The target is a WD40 repeat domain-containing protein from Planotetraspora silvatica.

Target sequence: MARATLTGHIDGVAAVVFRPDGTVLATVCRDRTARLWDVRSPYTPRPLGILEGHTDWIRGVAFSPDGIALATTSGDKAVRLWDVRSPNRPQQLAALKGHSAWVWGVAFSPDGTTLATAGGDNIVRLWRAAEGG

Starting minibinder sequence: DEEEEEEITEEEYISVKKNGKPAREFLVAFSIEFNKSVKLAEKGKITEEEMEKKMEELVEKFKKQTKSKLEKKFLRYLKRLMLALVKNFFS

A model of the two together, with the target as the first chain:
Amino acid sequence: MARATLTGHIDGVAAVVFRPDGTVLATVCRDRTARLWDVRSPYTPRPLGILEGHTDWIRGVAFSPDGIALATTSGDKAVRLWDVRSPNRPQQLAALKGHSAWVWGVAFSPDGTTLATAGGDNIVRLWRAAEGG
Amino acid sequence: DEEEEEEITEEEYISVKKNGKPAREFLVAFSIEFNKSVKLAEKGKITEEEMEKKMEELVEKFKKQTKSKLEKKFLRYLKRLMLALVKNFFS
């Protein structure tokens, strides 16, 4: 078993973020996918799920504060939300459209109820997470 | 004994994340530095060697600021992870 190395056929990793509990790493790659990795072990991270759907480079990535959602932003002008409670089987929750240019910035509010995104259209958009209640 | 070469165990790794505020700050700082360096590399402004050096410098900076032997072991492991990410970007 390889030690402390990241293995795979992933075309260059362009951004990374750790889930708040530090057990999962999210990477976004030039191949327009995001990937989740189990980093609970000090050895080689183990691949989990793959997030597909963006049609241009992913520019930003963020976990919600509770770690159950991931947001990705892309040159395809979309913000995508993903359910990552089971990071080996991520599921798309939404594709948030409204930016008229590439989206480069993303952050969740500290309570996780609001997602902020920023794009080349010079607009910061606030999106309510699927709170419902 | 507990020299720099000792590998962090999985249980120590979990313990650091549970108790280590500075280790969490390192995870955030690393992500910021890696993501910034990728942007520079895409513009041809930084080489693989320079990016690796930045990761090593960041790890050493945090090692000097922490007194916890456990956190230093955690940082050493994460240095290896960070260098693997750099290599992957340039491959």

All structures and outcomes here are computed by structure prediction, and none has been measured in an experiment.

The first mutant, Y13F, leaves predicted binding unchanged. In helix 1 of the binder, Tyr13 hydrogen-bonds to the backbone of target Val39 and rests against Arg40 and Pro42. Phenylalanine lacks the hydroxyl and only grazes target Gly22 and Val39, which suggests that the tyrosine's contacts contribute little in the starting design. Tyr13 stays.

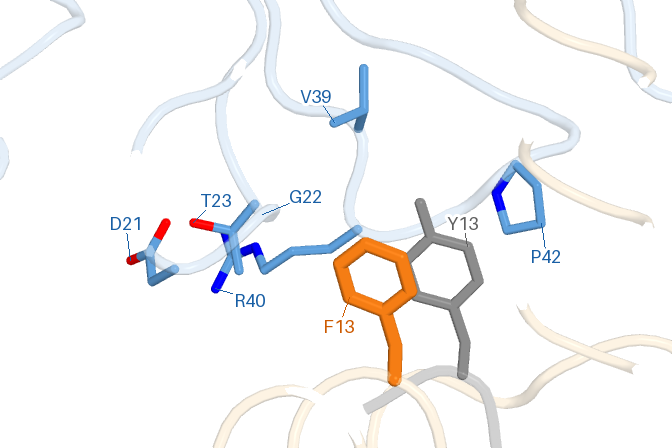
Y13F near target Gly22, Val39, Arg40 and Pro42, with the old side chain in gray, the new one in orange and target residues in blue. Dashes in these pictures mark polar contacts in a single prediction; the text follows the consensus of the predictions, so the two can differ.

N35Q is predicted to impair binding. Asn35, in helix 2, lies against target Ala15 and hydrogen-bonds to the backbone of Val16, both in a strand. Glutamine carries the same amide one carbon farther out, which may be too far for that bond. The mutant cannot be placed reliably on the target, so its own contacts are unknown, and Asn35 is retained.

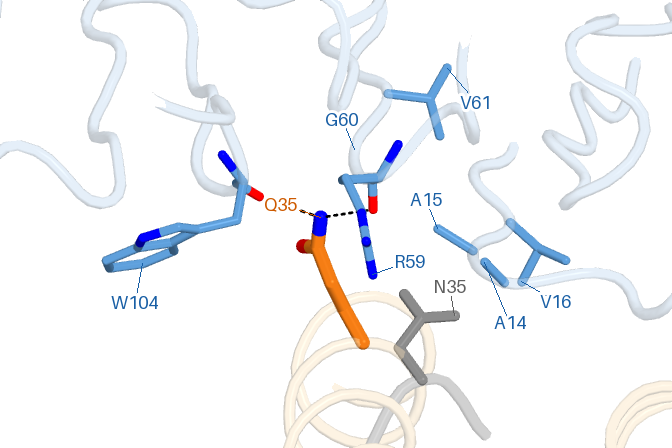
N35Q beside target Ala14, Ala15 and Val16.

With L27F, predicted affinity stays about the same. Leu27, also in helix 2, packs against target Phe18. The larger ring keeps that contact and reaches Gly22, while binder Asn88 gains hydrogen bonds to the backbone of target Ile10 and Gly12. These additions bring no net benefit, and the substitution is dropped.

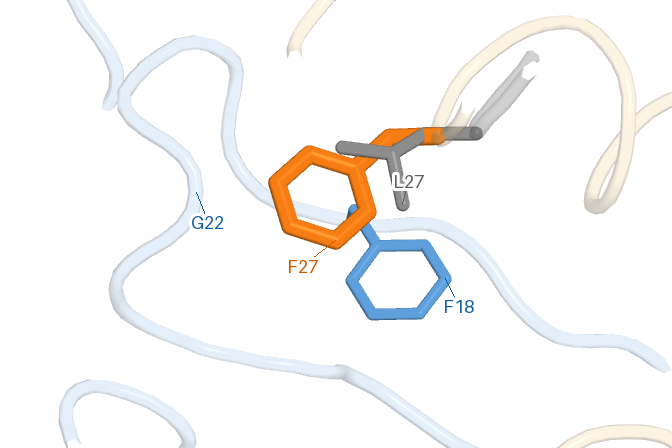
L27F with target Phe18 and Gly22.

L27Q makes predicted binding much stronger. Glutamine still lies against target Phe18, and its amide adds a hydrogen bond to the backbone of Gly22, in a loop. Neither leucine nor phenylalanine can make such a bond with its side chain, so the gain probably comes from combining packing with a polar tip. This mutant becomes the best design so far.

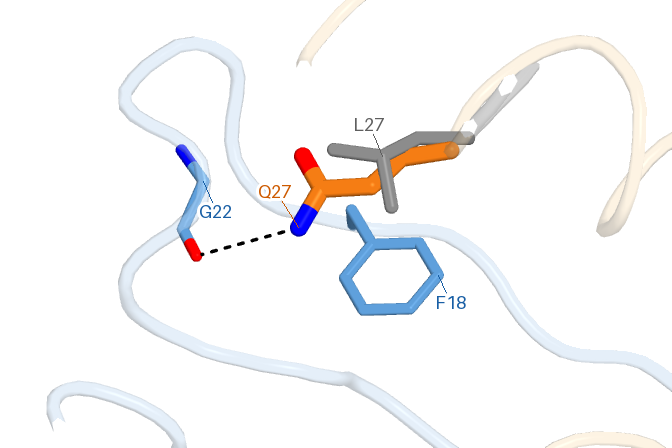
L27Q with target Phe18 and Gly22.

Predicted affinity decreases with I14D. Ile14, in helix 1, only brushes target Arg40, and the aspartate finds no lasting partner on the target. So small a change in contacts does not explain the loss well, although aspartate's poor helix propensity could contribute. Ile14 is kept.

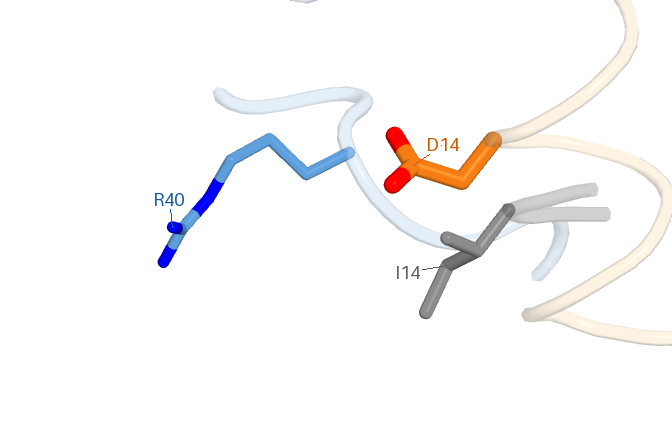
I14D near target Arg40.

K17L is predicted to improve binding. Lys17, in helix 1, touches target Gly22 and hydrogen-bonds to the backbone of Gly22 and Val39. Leucine keeps only the packing on Gly22, but its neighbors adjust: binder Tyr13 moves its hydrogen bond from Val39 to Gly22, Glu10 shifts from Pro42 to Arg40, and Glu7 meets Tyr43. Removing a flexible, positive side chain may let this helix sit better beside the arginine-bearing loop. Leu17 is carried forward.

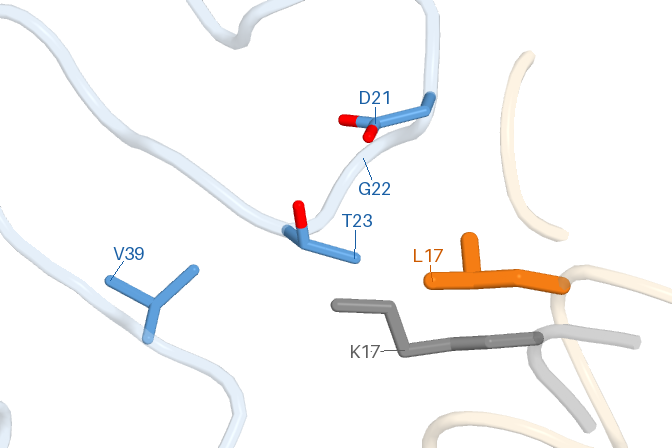
K17L beside target Asp21, Gly22, Thr23 and Val39.

For L85K, predicted binding is far weaker. Leu85, in helix 4, sits against the nonpolar side chains of target Leu6, Val13 and Val16. No reliable bound arrangement emerges for the mutant. A likely cause is that lysine would have to bury its charge in this hydrophobic patch, so Leu85 remains.

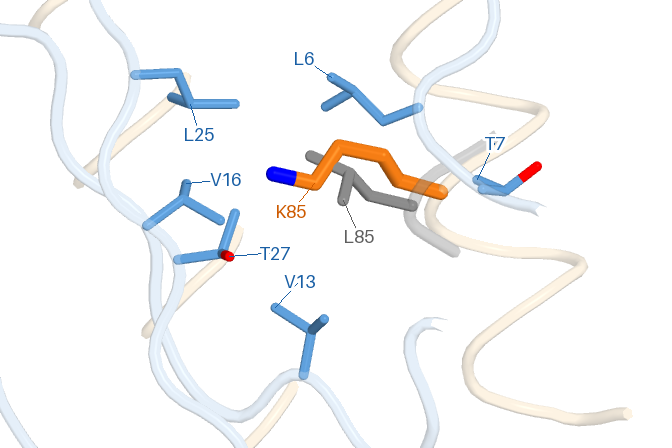
L85K, laid onto the earlier design's pose, among target Leu6, Val13 and Val16.

R80D increases predicted affinity. Arg80, in helix 4, makes only glancing contact with target Ala2, Arg3 and Ala4. Aspartate instead packs against target Tyr43. Binder Tyr77 now touches Tyr43 too, and Ala84 reaches target Ala4, though Leu85 loses Val16. A shorter, negative side chain plausibly relieves crowding and repulsion near target Arg3. The best design so far now has Gln27, Leu17 and Asp80.

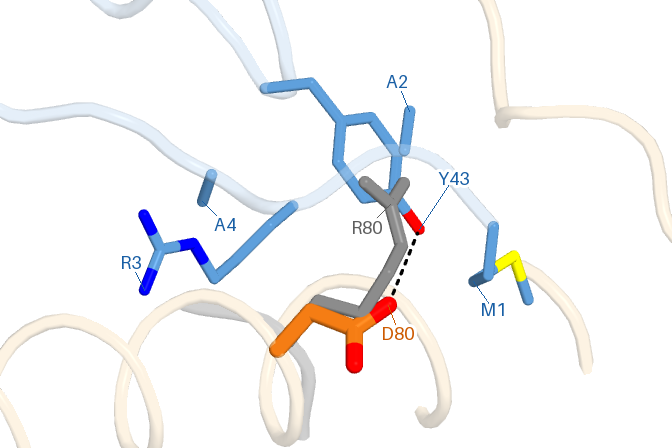
R80D near target Ala2, Arg3, Ala4 and Tyr43.

When I14D is made on this updated design, predicted binding is unchanged. Ile14 now packs against target Arg40, and aspartate replaces that contact with a salt bridge to the same arginine. The ion pair may offset the substitution's cost, which it could not do earlier, when it did not form. The effect of a substitution can thus depend on the rest of the binder. With nothing gained, Ile14 stays.

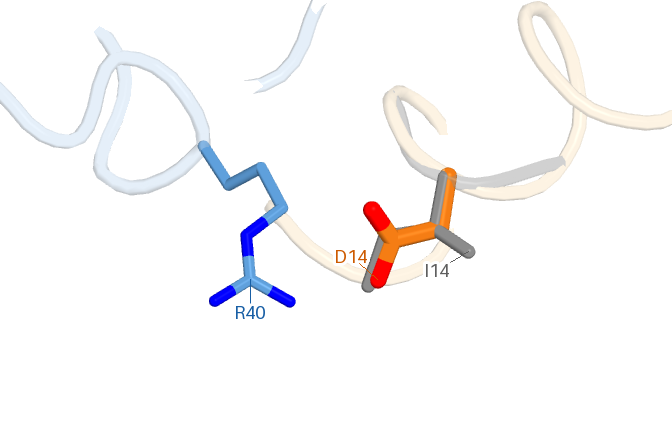
I14D in the updated design, with target Arg40.

Predicted binding is reduced by E10D. Glu10, in helix 1, lies along target Arg40 and forms a salt bridge with Arg46. Aspartate has the same charge but is a carbon shorter, and it merely skims Ser41 and Pro42. Binder Ile14 also loses Arg40, Tyr77 loses its hydrogen bond to Val39, and Tyr13 switches from Gly22 back to Val39. Reach appears to matter as well as charge, and Glu10 is kept.

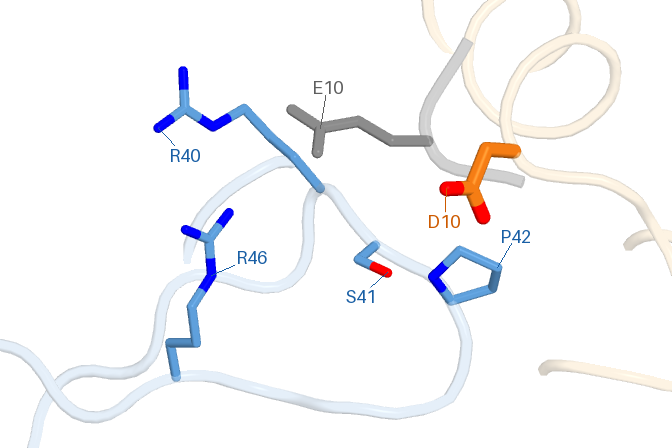
E10D near target Arg40, Ser41, Pro42 and Arg46.

R76I has no appreciable effect on predicted affinity. Arginine and isoleucine at this helix 4 position both make only marginal contact with target Tyr43. A residue on the fringe of the interface can evidently change its chemistry with little consequence. The substitution is not adopted.

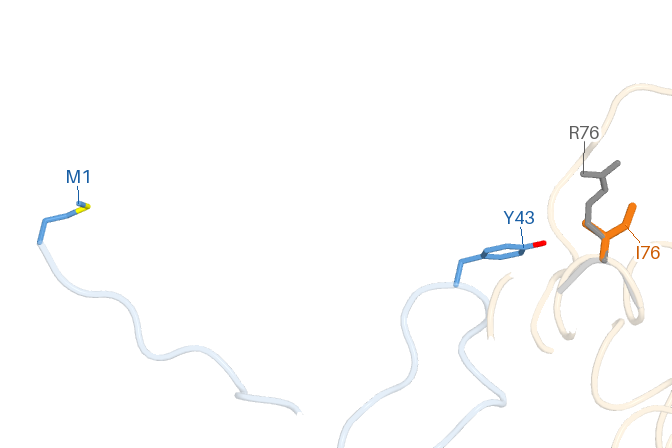
R76I near target Met1 and Tyr43.

The combination I32A+F34Y+E71A gives stronger predicted binding. Binder positions 32, in helix 2, and 71, in helix 4, have no persistent target contact before or after. Tyr34, in helix 2, keeps the phenylalanine's packing on target Val13 and Val16 and adds a hydrogen bond to the Val13 backbone. Binder Leu85 also regains Val16. The new bond is a plausible contributor, but no mutant separates it from indirect effects of the alanines. All three substitutions enter the best design so far.

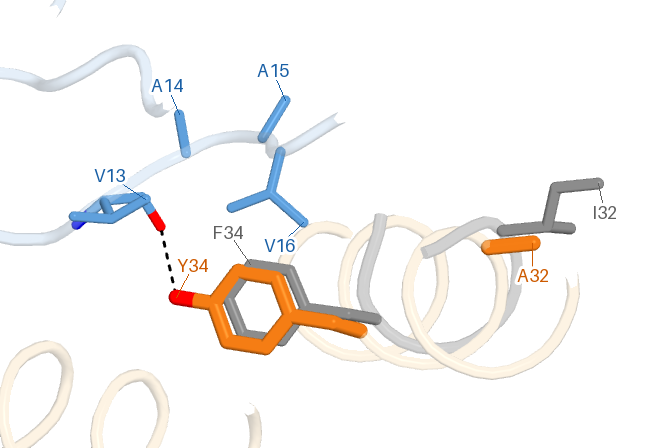
The F34Y and I32A substitutions, with target Val13, Ala14, Ala15 and Val16.

Y13F+L81I+L85I lowers predicted affinity. Phe13 still touches target Val39 and Arg40 but cannot hydrogen-bond to Gly22. In helix 4, Leu81 packs against target Leu6 and Phe18, whereas Ile81 turns to Val39 and Pro45. Ile85 keeps Val13 and Val16 and adds Leu6. Elsewhere, binder Arg24 reaches target Pro20, but Glu42 loses its salt bridge to Arg30, and Tyr77 and Asp80 leave Tyr43.

Isoleucine branches closer to the backbone than leucine, which may alter how helix 4 sits. However, Y13F was neutral only in the starting design, where its contacts differed, so no single substitution can be blamed. None is kept.

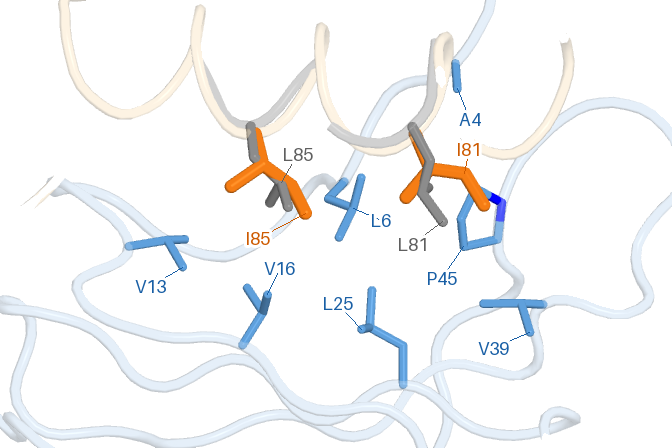
The L81I and L85I substitutions among target Leu6, Val13, Val16, Val39 and Pro45.

I8Q is predicted to weaken binding. Ile8, in the loop before helix 1, packs against target Pro42, and glutamine makes no stable contact with the target. Nearby, binder Glu7 loses Tyr43, Glu10 loses Arg40 and Tyr13 loses its bond to Gly22, although Tyr13 gains Pro42 and Arg24 gains Pro20 and Asp21. The nonpolar contact with proline seems to help hold this end of the binder in place, and Ile8 is retained.

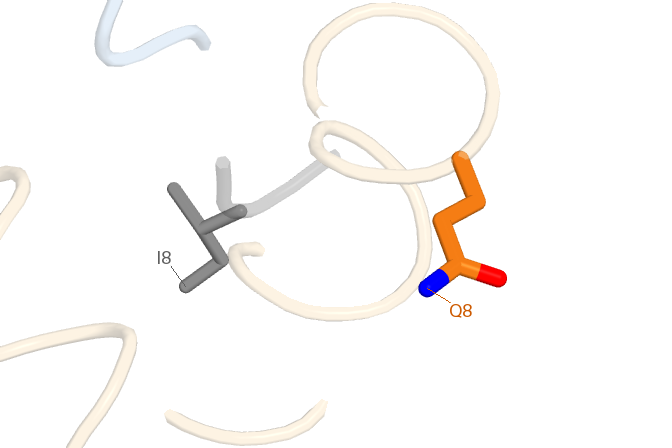
I8Q, with the old binder laid onto the new pose and no target residue close enough to be drawn.

With E10R+Y34D+A84L, predicted affinity decreases sharply. The mutant has no dependable placement on the target, so any explanation rests on the old contacts. Arginine at binder position 10 would put a positive charge beside target Arg40. Aspartate at 34 would replace the ring on target Val13 and Val16 with a charge, and leucine at 84, in helix 4, might crowd target Ala4. Any or all of these could be responsible, and the set is discarded.

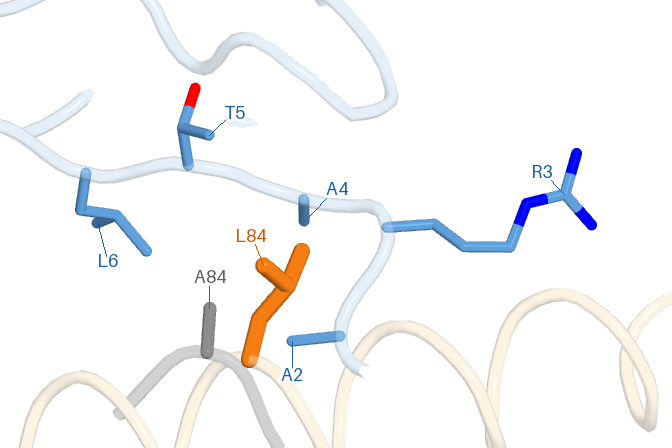
The A84L substitution, laid onto the earlier design's pose, beside target Arg3, Ala4 and Thr5.

Predicted binding is weaker for N35L. Leucine is close to asparagine in size, but its side chain cannot hydrogen-bond to the backbone of target Val16, and it only lightly touches Ala14, Ala15 and Arg59. Binder Met82 gains Val16, while Ser31 loses Phe18 and Ala84 loses Ala4. Taken with N35Q, this suggests that the site needs both an amide and the right length. Asn35 stays.

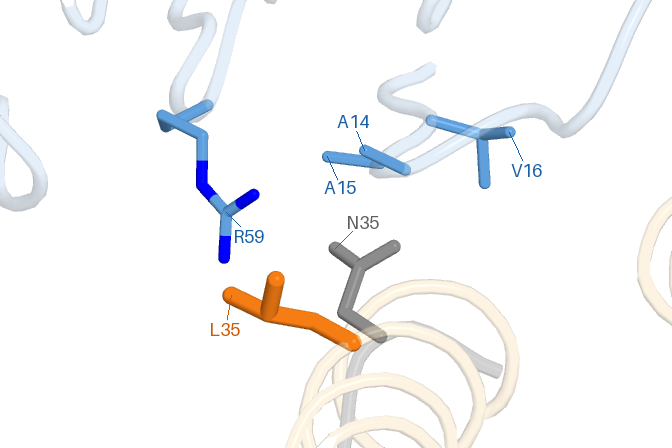
N35L near target Ala14, Ala15, Val16 and Arg59.

Y77N reduces predicted affinity. Tyr77, in helix 4, packs against target Pro42 and Tyr43 and hydrogen-bonds to the backbone of Val39. Asparagine keeps only the Pro42 contact, which binder Tyr13 now shares. Although polar, it is probably too short to reach Val39 and too small to cover the loop as the ring does. Tyr77 is kept.

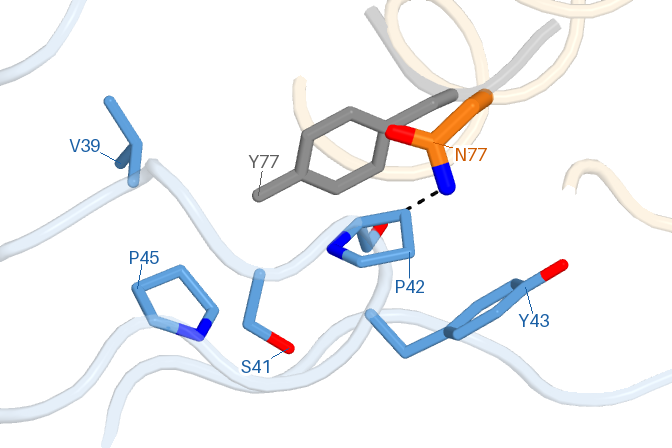
Y77N beside target Val39, Pro42 and Tyr43.

The best design overall carries K17L+L27Q+I32A+F34Y+E71A+R80D. Its interface is modelled with confidence, and its predicted binding is much stronger than that of the starting design.

Final sequence: DEEEEEEITEEEYISVLKNGKPAREFQVAFSAEYNKSVKLAEKGKITEEEMEKKMEELVEKFKKQTKSKLAKKFLRYLKDLMLALVKNFFS

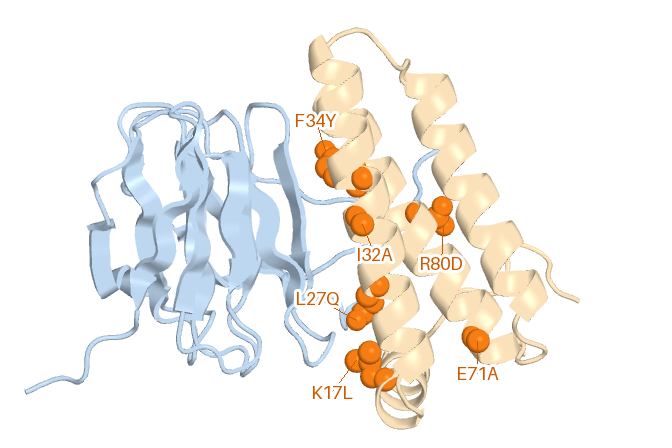
The whole final complex, with the target in pale blue, the binder in pale orange and the side chains that differ from the start as orange spheres.

Against this target, the predictions favor a hydrophobic center combined with side chains that hydrogen-bond to exposed target backbone. Binder Leu81 and Leu85 cover target Leu6, Val13, Val16 and Phe18, and a lysine at 85 is strongly disfavored. Around them, binder Gln27 bonds to target Gly22, Asn35 to Val16 and Tyr77 to Val39. Each is preferred to the alternatives tried, with Gln27 giving the largest predicted gain from a single substitution. Tyr34 follows the same pattern at target Val13, though its benefit is seen only in combination.

Toward the edges, the predictions favor nonpolar binder residues at position 8, against target Pro42, and at 17, against Gly22. They also favor acidic residues near the target's arginines, namely the longer glutamate at 10 beside Arg40 and aspartate at 80 beside Arg3 and Tyr43. Position 76 accepts isoleucine as readily as arginine, while aspartate at 14 is at best neutral. The changes to avoid are those that bury a charge in the hydrophobic patch, put positive charge next to the target's arginines, or alter the reach of a side chain that already fits its partner.